Designing a minibinder against ribosomal protein uL18

The binder covered the exposed strands of bacterial large ribosomal subunit protein uL18, a surface of aromatic and small polar side chains bordered by loops and a positively charged helix. All structures and binding effects described here were predicted by computation, and none was measured.

Target sequence: MPTKIEARLKRKNRIRKKLSGTTERPRLTVYKSLKHIYAQVVDDTTGKTLAFASSLSKDLKGQDEGDKKADAKRVGALIAQKCKAANVEAVVFDRNGFPYHGRIAAVADAAREAGLKF

Starting binder, 64 residues: SFKYLRKLVEALEKVESKREAKAAYKKYLAQATDPDERQMMGYAYKHFLRVGSSEGFKLLVEAQ

Co-folded model of the target and the binder:
Amino acid sequence: MPTKIEARLKRKNRIRKKLSGTTERPRLTVYKSLKHIYAQVVDDTTGKTLAFASSLSKDLKGQDEGDKKADAKRVGALIAQKCKAANVEAVVFDRNGFPYHGRIAAVADAAREAGLKF
Amino acid sequence: SFKYLRKLVEALEKVESKREAKAAYKKYLAQATDPDERQMMGYAYKHFLRVGSSEGFKLLVEAQ
């Protein structure tokens, strides 16, 4: 009979379908809603989130709410800074099926400008 | 505040199958009325299906 830990790992492995990020090159994934944008950097081998940033932060409170592209640029710069703090220099970019333009491109461009490789 | 995203994330930490994950998603999505919250709940569910974890969305709700 497997241990509780072994059984839990088996269940999580059955849930996971596709892994593109690694510990050496974790996955930068970007999500957008009507009002906000969110980015996280994920080690797909462990499921751990190594860095995250969103336009929901207090630092964005009170800014022009209609400038969603500016918010995306700020999130891109912030996620790159948090990656540097976590010793992550390179990532694999995942658009989550969004086209590469608009707010998605703004995040990616700003992250590259801030030194994140992908 | 993302009350229902929080509830979904907490439930996803405990599920043992894709069937249970889908049931939790449908349960809390049915109660959520904020469109931004509903979109984020969909992202959290799909992220969980991919990596077996809701950690990044847990961090999101804790940052609020």
């Amino acid at each position: 009979m497997p241990t509780k830990i072994e059984a839990r790992l088996k269940r999580k492995n059955r849930i996971r379908k596709k892994l593109s990020g690694t510990t050496e090159r974790p996955r930068l994934t970007v999500y957008k809603s009507l009002k906000h944008i969110y980015a996280q950097v994920v080690d797909d081998t462990t499921g751990k989130t190594l860095a995250f940033a969103s336009s929901l932060s207090k630092d964005l409170k009170g800014q022009d709410e209609g400038d969603k592209k500016a918010d995306a640029k700020r999130v891109g710069a912030l996620i790159a800074q948090k990656c540097k703090a976590a010793n992550v220099e390179a990532v694999v970019f995942d658009r989550n099926g969004f086209p590469y333009h608009g707010r998605i491109a703004a995040v990616a461009d700003a992250a590259r400008e801030a030194g994140l490789k992908f | 505040s993302f009350k229902y995203l929080r509830k979904l994330v907490e439930a996803l930490e405990k599920v043992e199958s894709k069937r249970e994950a889908k049931a939790a998603y449908k349960k809390y999505l049915a109660q959520a009325t904020d469109p931004d919250e509903r979109q984020m709940m969909g992202y959290a569910y799909k992220h969980f299906l991919r990596v077996g974890s809701s950690e990044g969305f847990k961090l999101l709700v804790e940052a609020q």

The binder met this surface mainly through its third and fourth helices. Each round altered the baseline, the best design so far. Substituted residues belong to the binder, and the residues they touched belong to the target.

Round 1 made Asp36→Arg + Val51→Gln in helix 3. Asp36 had hydrogen-bonded to target Ser33 and the backbone of Leu34 and Lys35, while Val51 rested against Gly47. The pair ranked far worse. The binder could not be placed reliably, and neither substitution could be blamed alone.

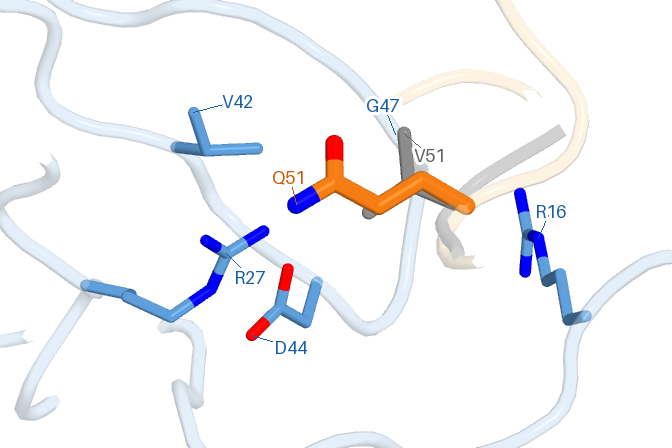
Val51→Gln near target Val42 and Gly47, with the old side chain gray, the new one orange and target residues blue. These views use one predicted model apiece and draw its polar contacts as dashes; the description keeps to bonds found in a majority of the models.

Round 2 tried His47→Asn + Val51→Ser. His47, also in helix 3, had hydrogen-bonded to target Tyr31 and touched Val42, while Val51 met Gly47. This too ranked far worse, with no dependable bound arrangement. The smaller polar side chains may have covered the strands poorly.

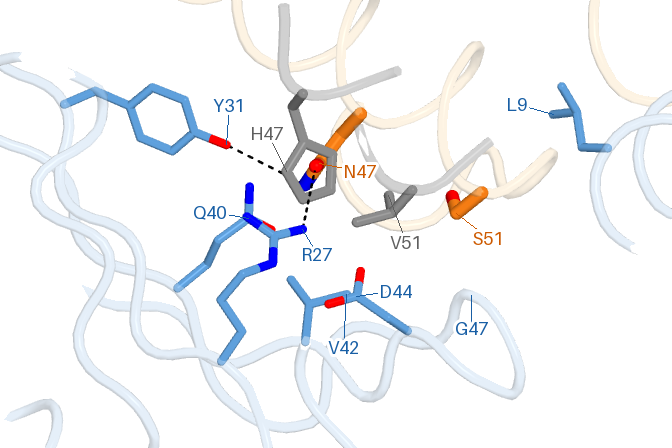
His47→Asn + Val51→Ser near target Tyr31, Val42 and Gly47.

Round 3 changed the contact with target Gly47 alone, through Val51→Thr. The variant ranked worse, and its placement was uncertain. Threonine has nearly valine's shape but trades a methyl for a hydroxyl, suggesting that this spot preferred a nonpolar group.

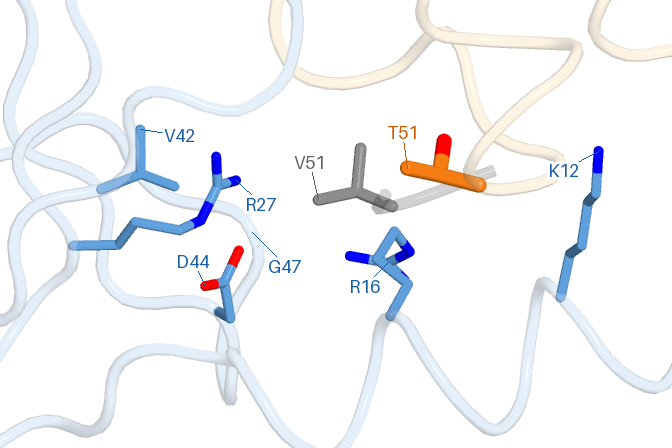
Val51→Thr near target Val42, Asp44 and Gly47.

Round 4 combined His47→Phe + Glu55→Lys. His47 had bonded to target Tyr31, and Glu55, in helix 4, to the backbone of Thr49. The result ranked worse and gave no trustworthy contacts. Phenylalanine cannot make histidine's hydrogen bond, and lysine reversed a charge near target Lys48, so either could have mattered.

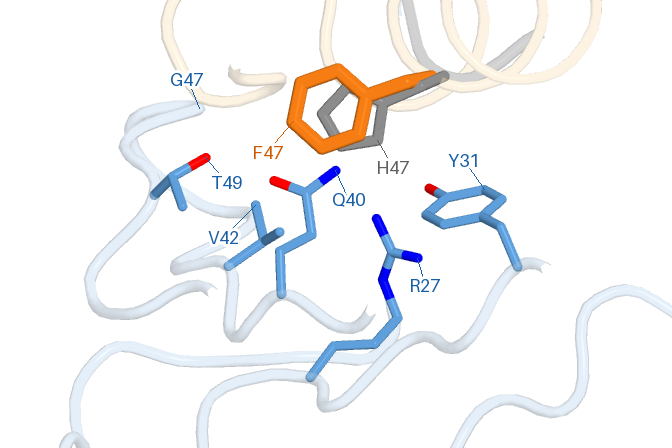
His47→Phe near target Tyr31, Gln40 and Val42.

In round 5 came Lys18→Gln + Glu55→Arg. Binder Lys18, in helix 2, had lain against target Ile15, and Glu55 had bonded to Thr49. The design ranked far worse, with its position unresolved. As in round 4, a positive residue 55 may have suited this basic target poorly, though it was never tested alone.

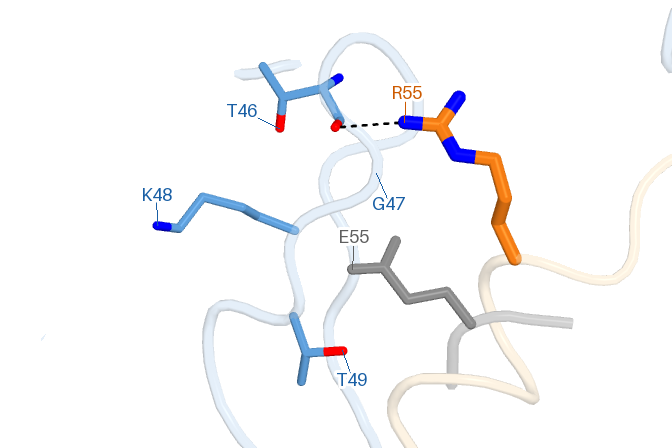
Glu55→Arg near target Lys48 and Thr49.

Round 6 made Asp36→Pro, replacing the residue that bonded to the target loop from Ser33 to Lys35. On its own, this substitution ranked far worse. No reliable complex emerged, plausibly because proline lacks the carboxylate for those bonds and can also distort a helix.

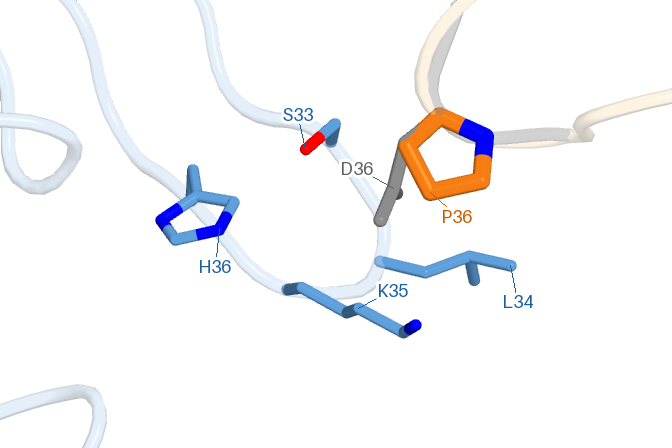
Asp36→Pro beside target Ser33, Leu34 and Lys35.

Round 7 paired Gln39→His + Arg50→Lys in helix 3. Gln39 had touched target Ser33. Arg50 had formed a salt bridge with Asp94 and hydrogen bonds to Ser20 and the backbone of target Lys18, while lying against the like-charged Arg27. The pair ranked far worse and could not be positioned with confidence. Lysine probably could not reproduce arginine's spread of bonds, although His39 may have contributed.

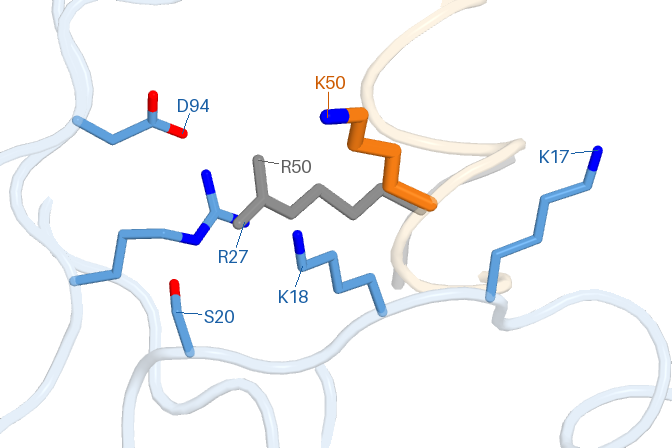
Arg50→Lys near target Ser20, Arg27 and Asp94.

Round 8 introduced Leu60→Met in helix 4, where leucine had touched target Tyr38 and Leu56. It ranked better than the starting design and became the baseline. Methionine contacted only Tyr38 in this model, so the contacts did not explain the gain. Its flexible chain may simply have fitted the ring more comfortably.

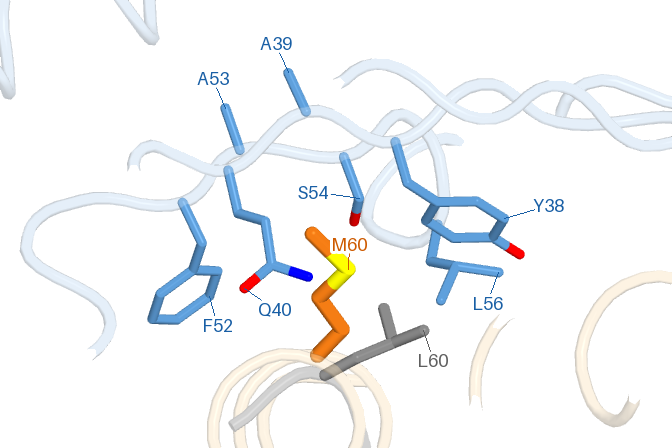
Leu60→Met near target Tyr38, Phe52 and Leu56.

Round 9 tested Arg50→Lys + Met60→Phe, replacing the partners of target Asp94 and Tyr38. Against the new baseline, it ranked worse. Lys50 bonded to the backbone of target Leu19 but lost the salt bridge and remained beside Arg27, while Phe60 touched Tyr38 and Ser54. The lost bridge was a plausible cost, as was the bulkier ring.

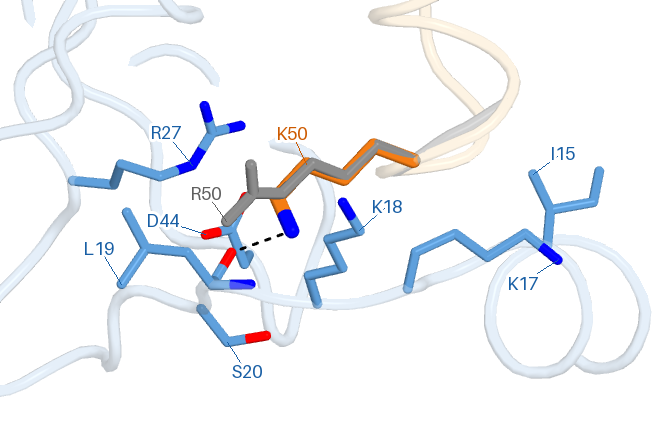
Arg50→Lys near target Leu19, Ser20 and Arg27.

Round 10 made Ala63→Glu in helix 4, where alanine had met target Phe52. The ranking was essentially unchanged, and the baseline kept alanine. Glutamate preserved the same contact, and its charge apparently added little.

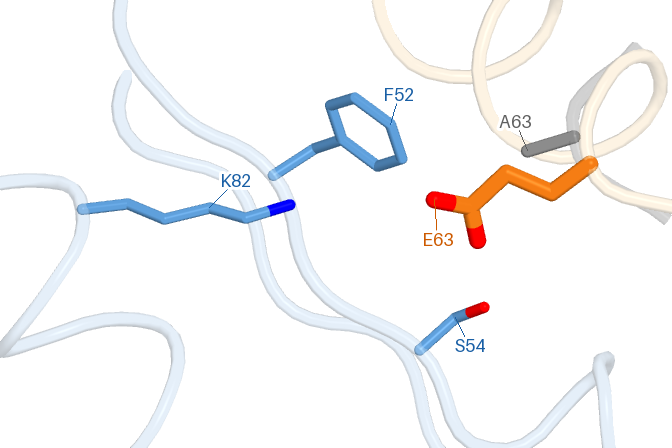
Ala63→Glu near target Phe52, Ser54 and Lys82.

Round 11 brought Arg50→Leu + Gln64→Asn. Arg50 had paired with target Asp94, and the terminal Gln64 had touched Leu56. This variant ranked far worse, leaving no credible bound position. Leucine cannot form a salt bridge, which again pointed to Arg50 without isolating it.

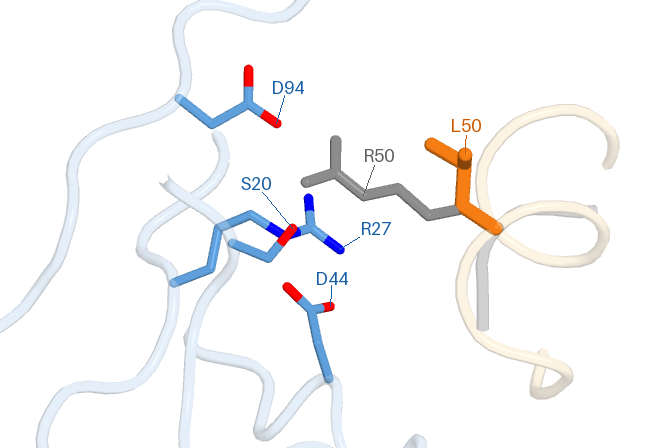
Arg50→Leu near target Arg27 and Asp94.

Round 12 applied Met60→Val at the contact with target Tyr38. Valine ranked worse. It touched Tyr38 and Phe52, but the binder shifted, with Ala63 reaching target Leu56 and Asp36 losing its bond to Lys35. Since leucine had also trailed methionine, a long, unbranched chain seemed to fit best.

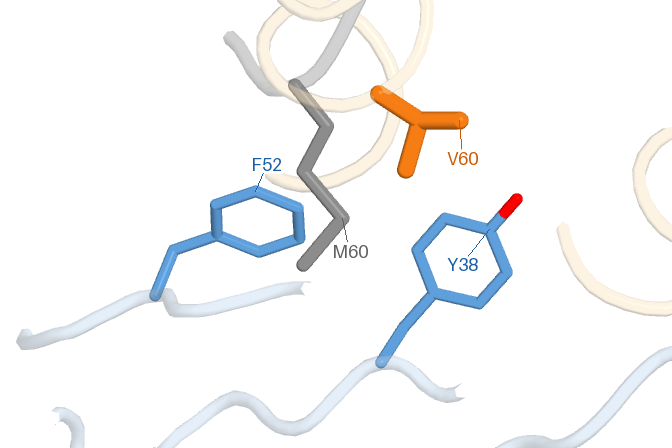
Met60→Val beside target Tyr38 and Phe52.

Round 13 tried Phe2→Val + Tyr43→Val. Phe2, in the opening loop, had only grazed target Leu56. Tyr43, in helix 3, had nestled among Tyr31, Lys32 and Phe98 and bonded to the Lys32 backbone. The combination ranked far worse. Val2 made no lasting contact, and Val43 kept only Tyr31 and Phe98. The binder moved, losing contacts with target Arg27, Gly47 and Thr49, perhaps because the ring at 43 had helped seat it.

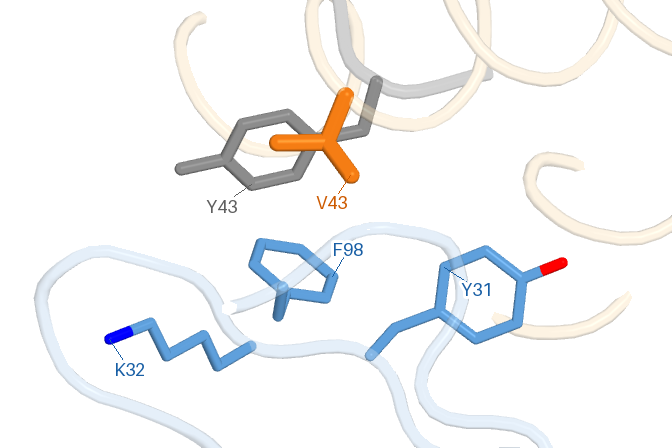
Tyr43→Val near target Tyr31, Lys32 and Phe98.

Round 14 made Tyr43→Phe + Gln64→Met, changing the same tyrosine and the glutamine beside target Leu56. The design ranked better, and both substitutions entered the baseline. Phe43 gave up the hydrogen bond but kept its three neighbours and added Ser33. Met64 stayed on Leu56, and binder Ala63 gained a backbone hydrogen bond with target Lys58. The hydroxyl thus appeared dispensable, and methionine may have suited the nonpolar leucine, but the credit could not be divided.

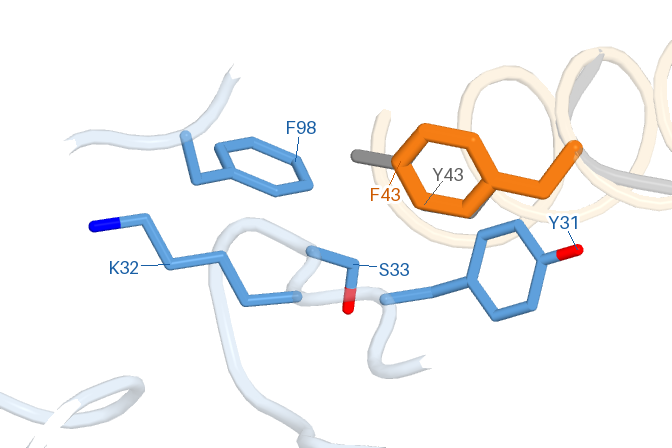
Tyr43→Phe near target Tyr31, Lys32, Ser33 and Phe98.

Round 16 and round 15 both involved the loop after helix 1. Round 15 made Glu16→Asp + Met40→Phe. Glu16 had formed a salt bridge with target Arg11, and Met40, in helix 3, had touched Ser33 and Tyr38. This pair ranked better and was carried forward. Asp16 kept the bridge and also packed against Arg11, while Phe40 added His36 and Leu56 to its partners. Broader coverage by the ring, a snugger acid, or both could explain the gain.

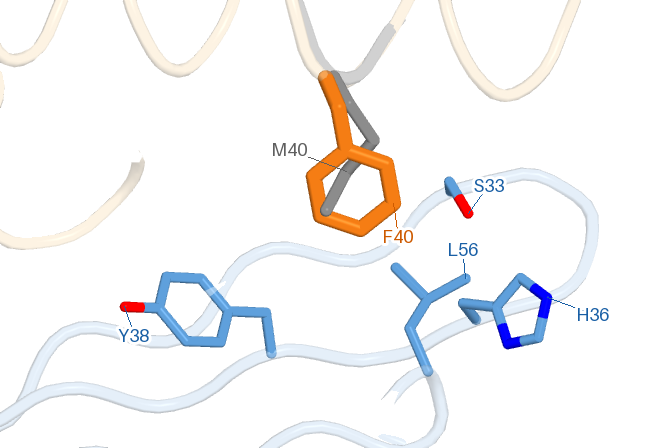
Met40→Phe among target Ser33, His36, Tyr38 and Leu56.

Round 16 tested Asp16→Lys + Asp36→Tyr, replacing the partners of target Arg11 and the Ser33 loop. It ranked far worse than the baseline. Lys16 found no stable partner, and Tyr36 leaned on Ser33 and Leu34 without the former hydrogen bonds. The binder shifted, gaining contacts through Phe40 and Arg50 but losing others with target Lys12, Ile15 and Leu56. Charge reversal and the missing loop bonds were both likely costs.

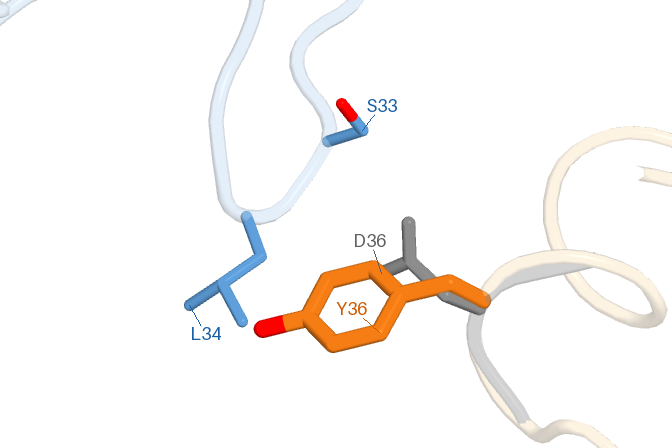
Asp36→Tyr beside target Ser33 and Leu34.

The best design was therefore that of round 15, carrying Glu16→Asp + Met40→Phe + Tyr43→Phe + Leu60→Met + Gln64→Met. It ranked far better than the start, and its interface was predicted with confidence.

Final sequence: SFKYLRKLVEALEKVDSKREAKAAYKKYLAQATDPDERQFMGFAYKHFLRVGSSEGFKLMVEAM

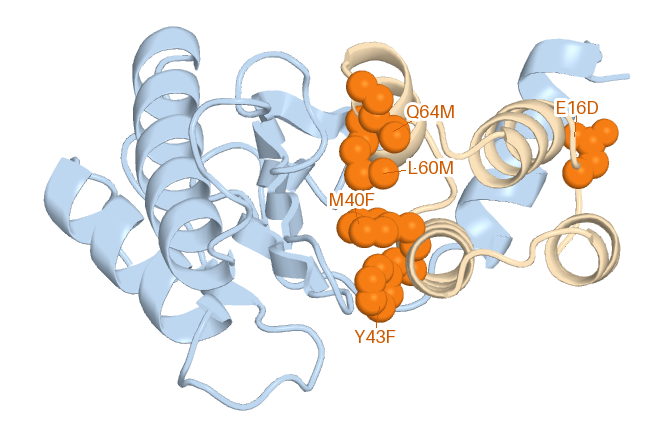
The final complex, with the target pale blue, the binder pale orange and side chains that differ from the start as orange spheres.

Overall, the predictions favored a nonpolar centre on helices 3 and 4. Binder Phe43 lay against target Tyr31 and Phe98, binder Phe40, Phe57 and the flexible Met60 surrounded Tyr38, and Val51 and Met64 covered target Gly47 and Leu56. Around this centre they favored specific polar partners: Asp36 for the target's Ser33 loop, His47 for Tyr31, Arg50 for Asp94, Glu55 for Thr49 and an acid at 16 for Arg11. Single substitutions argued against proline at 36, a hydroxyl at 51 and branched side chains at 60. Paired substitutions argued, less directly, against positive charge at 16 or 55, losing the ring at 43, and replacing His47 or Arg50.